# Designing a minibinder against a DUF4387 protein

The target is a DUF4387 domain-containing protein from Halobacteria.

Target sequence: MPKKTLYELTKTVRSKNASVDHITFDVIFSDQAVYEYVRDNRLVTEEDIAALYDIPLEKINVFVYFDPAKALKFTLSRPQPSGGPGEGDVYGAQQYAPLFDVELSIPESLAD

Starting minibinder: GPQQAATVNVDGKDYLISLKRVGGLVDLWAFDVKDFDEPKNAKNDKKFIKKLIKAIEDDPESVQKYPSSEKTTEKSILKDLKKALKQ

Modelled complex:
Amino acid sequence: MPKKTLYELTKTVRSKNASVDHITFDVIFSDQAVYEYVRDNRLVTEEDIAALYDIPLEKINVFVYFDPAKALKFTLSRPQPSGGPGEGDVYGAQQYAPLFDVELSIPESLAD
Amino acid sequence: GPQQAATVNVDGKDYLISLKRVGGLVDLWAFDVKDFDEPKNAKNDKKFIKKLIKAIEDDPESVQKYPSSEKTTEKSILKDLKKALKQ
């Protein structure tokens, strides 16, 4: 099965602060059939997100495949950004960057 | 613990709710589906929780559930909401 990145499969990846110590992400897929395949086969899991952001699984507060938006929506608990420059990420834009390089195995018929 | 998620219509608005058991307590997050902005932690919003319960009990078939790591039903959502109301 060909491998595709989330960048290639999505029309929007975004994040917003949910409170002083939480951040919510939306990973919005371009194609309905691809979204359904990813959802039904759980190609992205809570464990995958926890590993990607180097956090305990318990720090994932929300994790939902939200059908009306063709989106994976999740919320993380964090005290502050780790490893960043002294200023940190003022707009939260860098928080979703690790998601872009996640690779998923997609059937050839859907990858076209 | 395992998460449950659903869309529930309350007072003409669609809310995506997410419920999870954390340390024996229910954690509840809510997103206004048409106003993608800041989700709110609603675990202590007893008025809203009562409205969610009533909406689900009045029309359980209207509740759209979403895949999760656990099988989600209207009954399992109501159980957690009622626990959140009492905690």
């Amino acid at each position: 099965m060909p491998k595709k990145t989330l960048y290639e499969l999505t029309k929007t990846v975004r994040s917003k602060n949910a409170s002083v110590d939480h951040i919510t992400f939306d990973v919005i897929f371009s194609d309905q059939a691809v979204y359904e395949y990813v959802r039904d086969n759980r190609l992205v899991t809570e464990e995958d997100i926890a590993a990607l952001y180097d956090i305990p699984l318990e720090k994932i507060n929300v994790f939902v495949y939200f059908d009306p938006a063709k989106a994976l929506k999740f919320t993380l608990s964090r005290p502050q950004p780790s490893g960043g420059p002294g200023e940190g990420d003022v707009y939260g834009a860098q928080q979703y960057a690790p998601l872009f390089d996640v690779e998923l195995s997609i059937p050839e018929s859907l990858a076209d | 613990g395992p998460q449950q998620a659903a869309t529930v219509n309350v007072d003409g608005k669609d809310y995506l709710i997410s419920l999870k058991r954390v340390g024996g307590l229910v954690d509840l997050w809510a997103f206004d589906v048409k106003d993608f902005d800041e989700p709110k932690n609603a675990k202590n919003d007893k008025k809203f929780i009562k409205k969610l319960i009533k909406a689900i009990e009045d029309d359980p078939e209207s509740v759209q559930k979403y895949p999760s790591s656990e099988k989600t039903t209207e009954k399992s959502i109501l159980k957690d909401l009622k626990k959140a109301l009492k905690q």

All structures and binding effects here are computer predictions, not measurements.

## Along the target's I60–F66 stretch

The first variant, Q3→R, is predicted to be tolerated, with no real change in binding. The binder's glutamine rests against target V62 and F63 and hydrogen-bonds to the F63 backbone. Arginine bonds instead to the I60 and N61 backbone and forms a salt bridge with E46. Binder K20 loses its own bond to I60, however, which may cancel the gain. The starting sequence remains the working design.

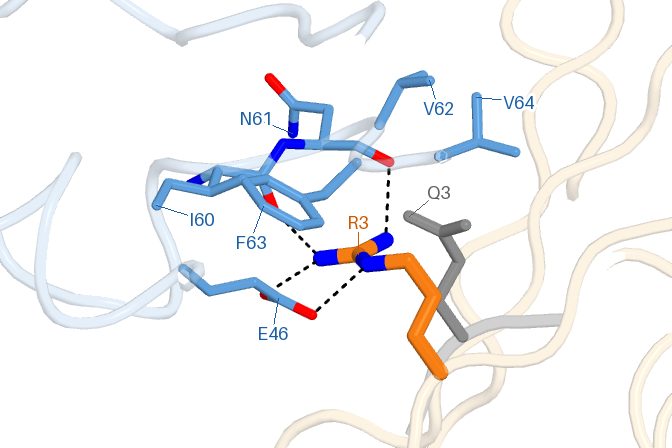
Q3→R near target E46 and I60–V64, with the old side chain gray, the new one orange and target residues blue. These views use one predicted model apiece and draw its polar contacts as dashes; the text follows the consensus of the predictions, so the two can differ.

With W29→M, the design is expected to be a weaker binder. The tryptophan, on the binder's third strand, spans target A18, H22, N61 and V62, while methionine reaches only V62. A flexible chain probably cannot cover the same surface as the broad ring, and W29 stays.

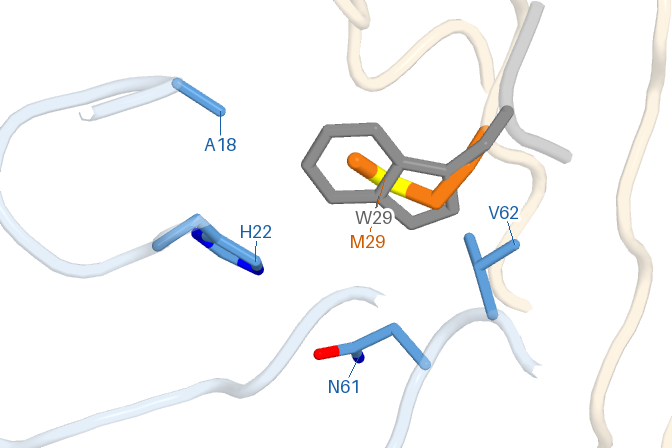
W29→M beside target A18, H22, N61 and V62.

K20→M + V33→A is predicted to be very damaging. On the binder's second strand, methionine trades lysine's hydrogen bond to the target I60 backbone for contact with N61. In a binder loop, alanine only grazes target F66, which valine sits against. Either loss could contribute, and neither replacement is kept.

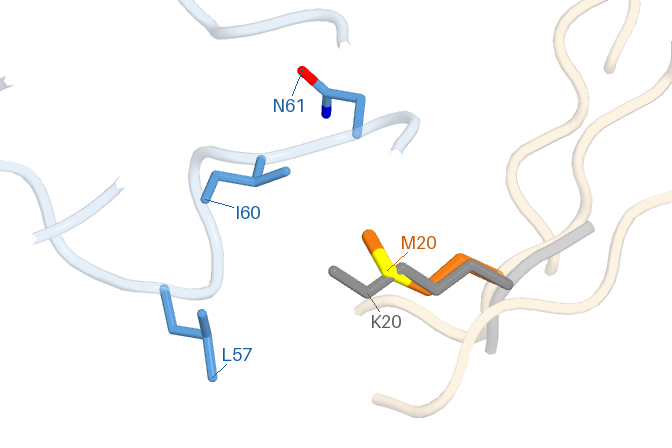
K20→M near target L57, I60 and N61.

L16→Q + Y66→L is expected to give a much weaker binder. Binder L16 touches target V64, F66 and K73, whereas glutamine just brushes V64. The binder's loop tyrosine covers target V64, F66, D67 and P68, and leucine retains only V64. The pair is dropped, having likely removed too much cover from this largely hydrophobic patch.

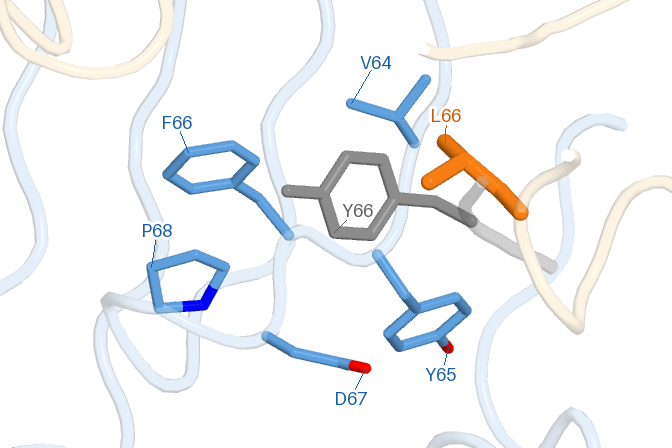
Y66→L alongside target V64 through P68.

V33→S is predicted to be tolerated, leaving binding about level and the working design unchanged. Serine, like alanine earlier, hardly reaches target F66. That valine contact therefore seems dispensable, hinting that losing it was not the main problem in the pair with K20→M.

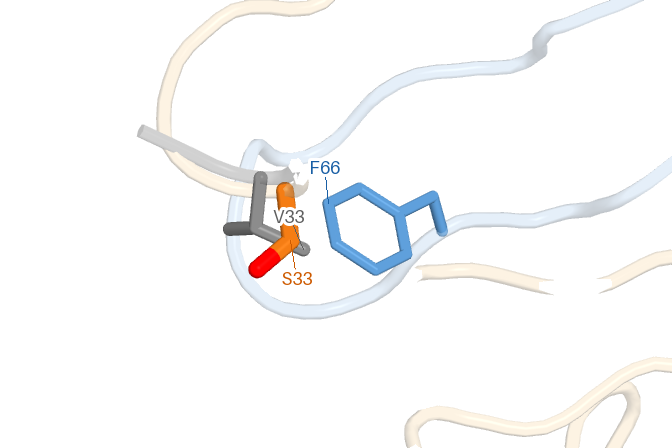
V33→S next to target F66.

The prediction for F31→L is a weaker binder. From the binder's third strand, phenylalanine reaches target V62 and K73, but leucine makes no lasting contact. Being hydrophobic is apparently not enough without the ring's reach, so F31 is retained.

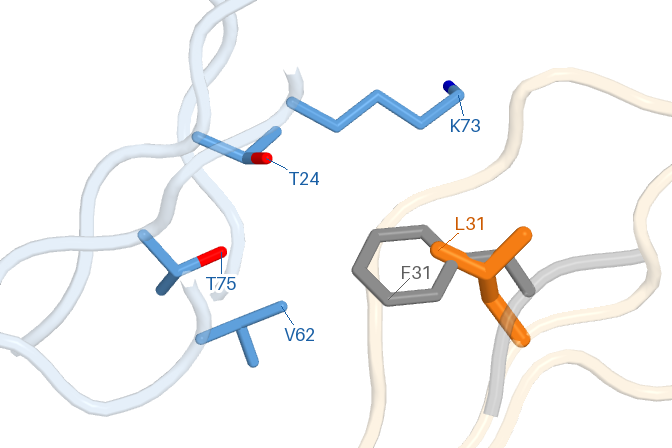
F31→L near target T24, V62, K73 and T75.

K20→L is predicted to be damaging and is set aside. Like methionine, leucine leans on target N61 but has no side-chain donor for the I60 backbone. Nonpolar contact seems a poor substitute for lysine's hydrogen bond.

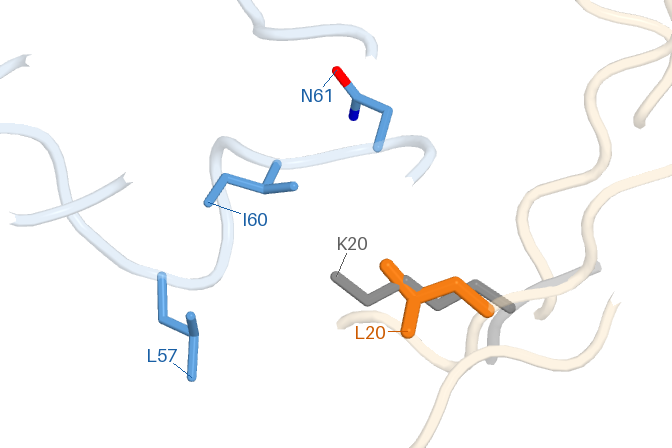
K20→L with target L57, I60 and N61.

For T7→F + Y66→D, the expectation is a far weaker binder. Threonine, on the binder's first strand, only skims target F66, while tyrosine covers the V64–P68 patch. The variant cannot be placed reliably on the target, so its contacts are unknown. Aspartate plausibly suits a hydrophobic patch beside acidic D67 badly, though the added phenylalanine may also matter. Both are discarded.

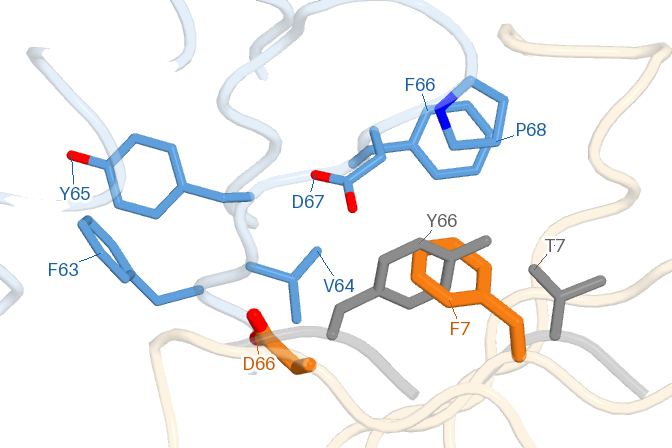
Y66→D + T7→F, shown with target F63 through P68.

K20→G is also expected to be a weaker binder. Glycine loses the bond to target I60 and makes no steady contact in its place. Since both removing the side chain and making it nonpolar cost predicted binding, lysine's charged tip is probably what counts, and it stays.

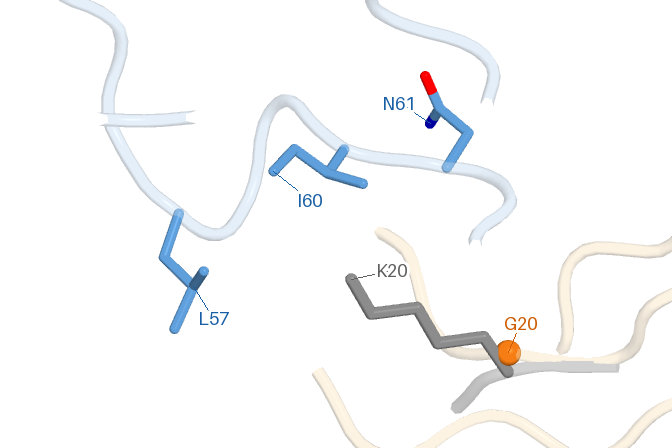
K20→G near target L57, I60 and N61.

## The binder's loops and the area around target E46

E38→V + P67→V is predicted to be advantageous. Neither original loop residue holds a steady contact with the target. Now V38 meets target A18, while V67 lies against target R39 and Y65 and forms a backbone-to-backbone hydrogen bond with Y65. Proline lacks an amide hydrogen, so replacing it may enable this pairing. Binder Q3 also gains a bond to target E46, and S68 to the F63 backbone. The credit cannot be divided, and both replacements enter the working design.

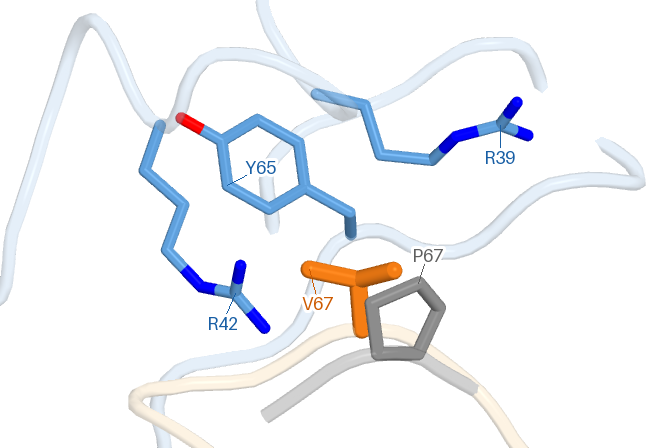
P67→V beside target R39, R42 and Y65.

K20→W + W29→N is predicted to be severely damaging. In the working design, K20 now forms a salt bridge with target E46 and bonds to the L57 and I60 backbone. Tryptophan exchanges all this for contact with E58. Meanwhile, asparagine at binder position 29 loses target H22 and scarcely reaches N61 and V62. Both positions have proved sensitive alone, so both may contribute, and the pair is dropped.

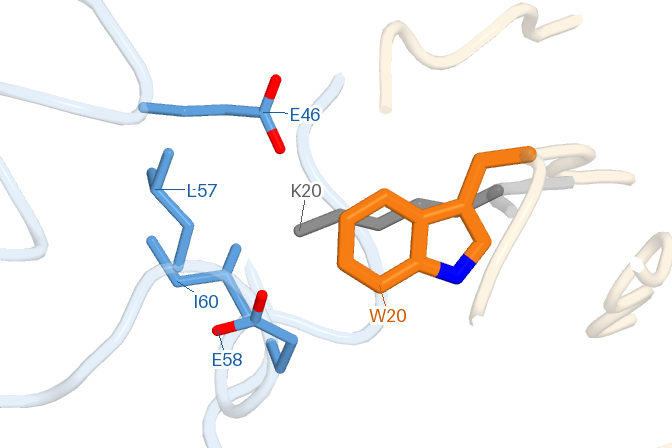
K20→W among target E46, L57, E58 and I60.

With K20→I, a weaker binder is expected. Isoleucine only brushes target I60 and N61, and can supply neither the salt bridge nor the backbone bonds. Lysine stays, apparently matching this acidic, carbonyl-lined site better.

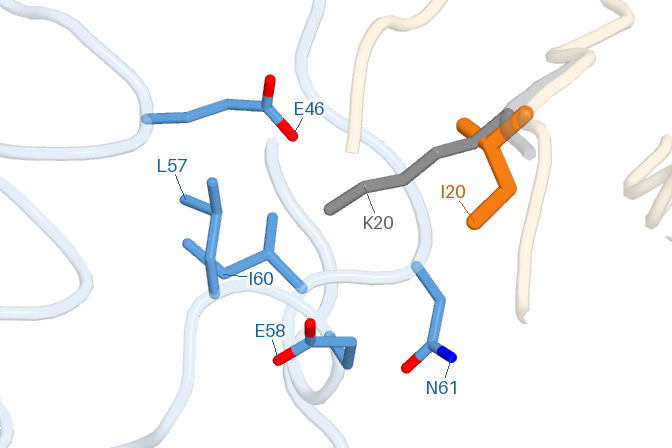
K20→I near target E46, L57, E58, I60 and N61.

P2→N + Q3→R is expected to make a stronger binder and becomes the working design. Near the binder's N-terminus, asparagine lightly touches target E46, where proline had no steady contact. Arginine turns glutamine's hydrogen bond with E46 into a salt bridge and again bonds to the I60 and N61 backbone, while binder K20 shifts from E46 toward the E58 backbone. Q3→R alone made little difference earlier, so the benefit may depend on N2 or on the loop replacements adopted since.

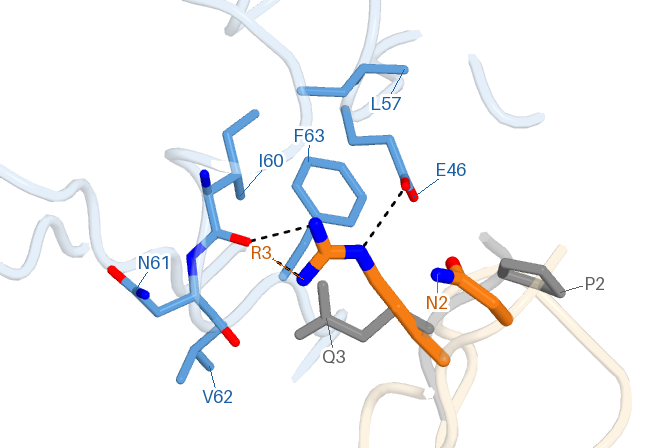
Q3→R + P2→N with target E46, L57 and I60–F63.

## The binder's second helix and the interface rim

E74→L is predicted to be advantageous and is carried forward. Neither side chain, on the binder's second helix, makes steady contact with the target. Elsewhere, binder K20 regains its salt bridge with target E46, S69 bonds to E46, and S18 bonds to the N61 backbone. Leucine may steady the helix or help by removing a negative charge, but direct contacts do not explain the gain.

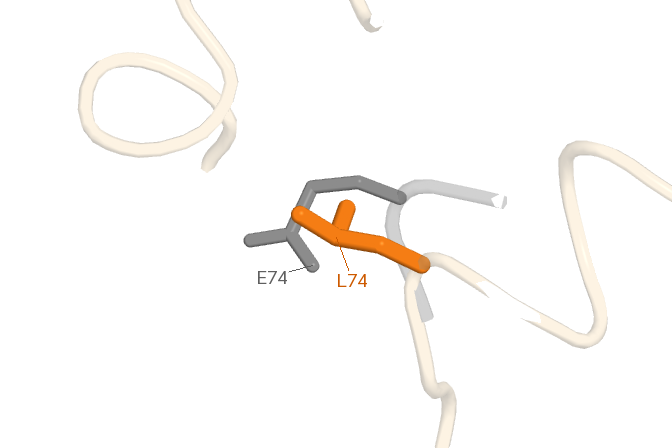
E74→L, with no target residue close enough to be drawn.

V38→E + A42→I is expected to be a weaker binder and is not kept. By now binder position 38 only grazes target A18, whether valine or glutamate, and loop position 42 has no lasting contact as alanine or isoleucine. The bonds from binder S18 to target N61 and from S69 to E46 disappear, suggesting an indirect effect that cannot be assigned to either replacement.

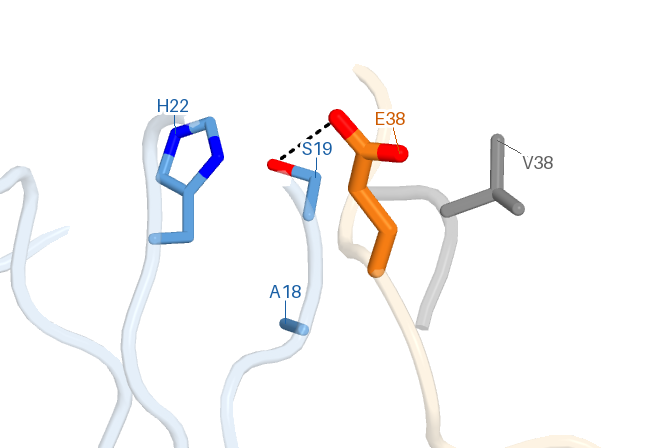
V38→E near target A18, S19 and H22.

S18→N + V67→W is predicted to be highly damaging. On the binder's second strand, asparagine still touches target V62 but loses serine's bond to the N61 backbone. Tryptophan preserves valine's contacts with target R39 and Y65, including the backbone pairing, yet neighboring binder S68 loses its bond to F63. The larger side chains may disturb a close fit, though neither is tested alone.

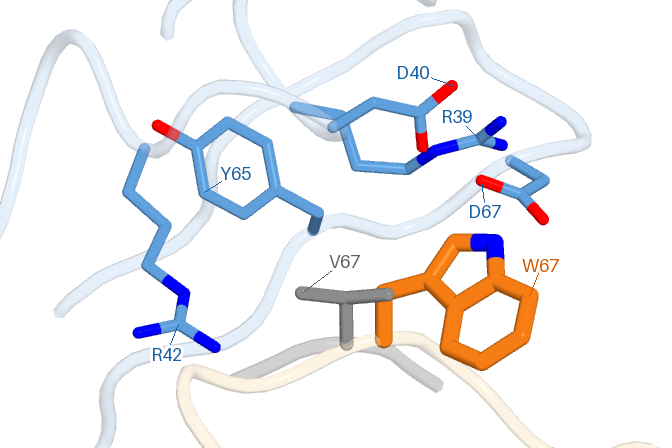
V67→W beside target R39, D40, R42, Y65 and D67.

## What the target wants from a binder

The best design carries P2→N + Q3→R + E38→V + P67→V + E74→L. It is expected to be a much stronger binder than the starting sequence, and its interface is modelled with confidence.

Final sequence: GNRQAATVNVDGKDYLISLKRVGGLVDLWAFDVKDFDVPKNAKNDKKFIKKLIKAIEDDPESVQKYVSSEKTTLKSILKDLKKALKQ

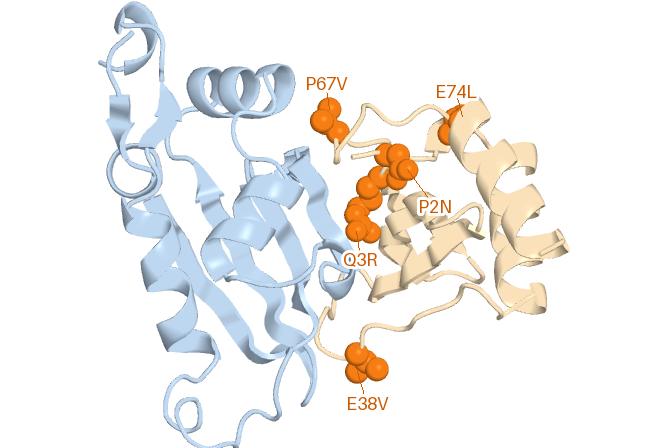
The final complex, with the target pale blue, the binder pale orange and side chains that differ from the start as orange spheres.

The predictions favor a binder that covers the target's N61–F66 strand with large aromatics: W29 against target H22 and N61, F31 against V62, and Y66 against V64, F66 and P68. The case for W29 and F31 rests on single replacements, while that for Y66 comes only from pairs.

Around target E46 and the nearby backbone, they favor long, positively charged donors, most clearly binder K20, joined by R3 in combination with N2. The best design also hydrogen-bonds through serines 18, 68 and 69, and pairs the backbone of V67 with target Y65. Away from direct contact, leucine is preferred to glutamate at binder position 74, while position 33 accepts serine as readily as valine.

The predictions argue against shrinking the aromatics, putting nonpolar residues or glycine at binder position 20, and enlarging positions 18 and 67 together.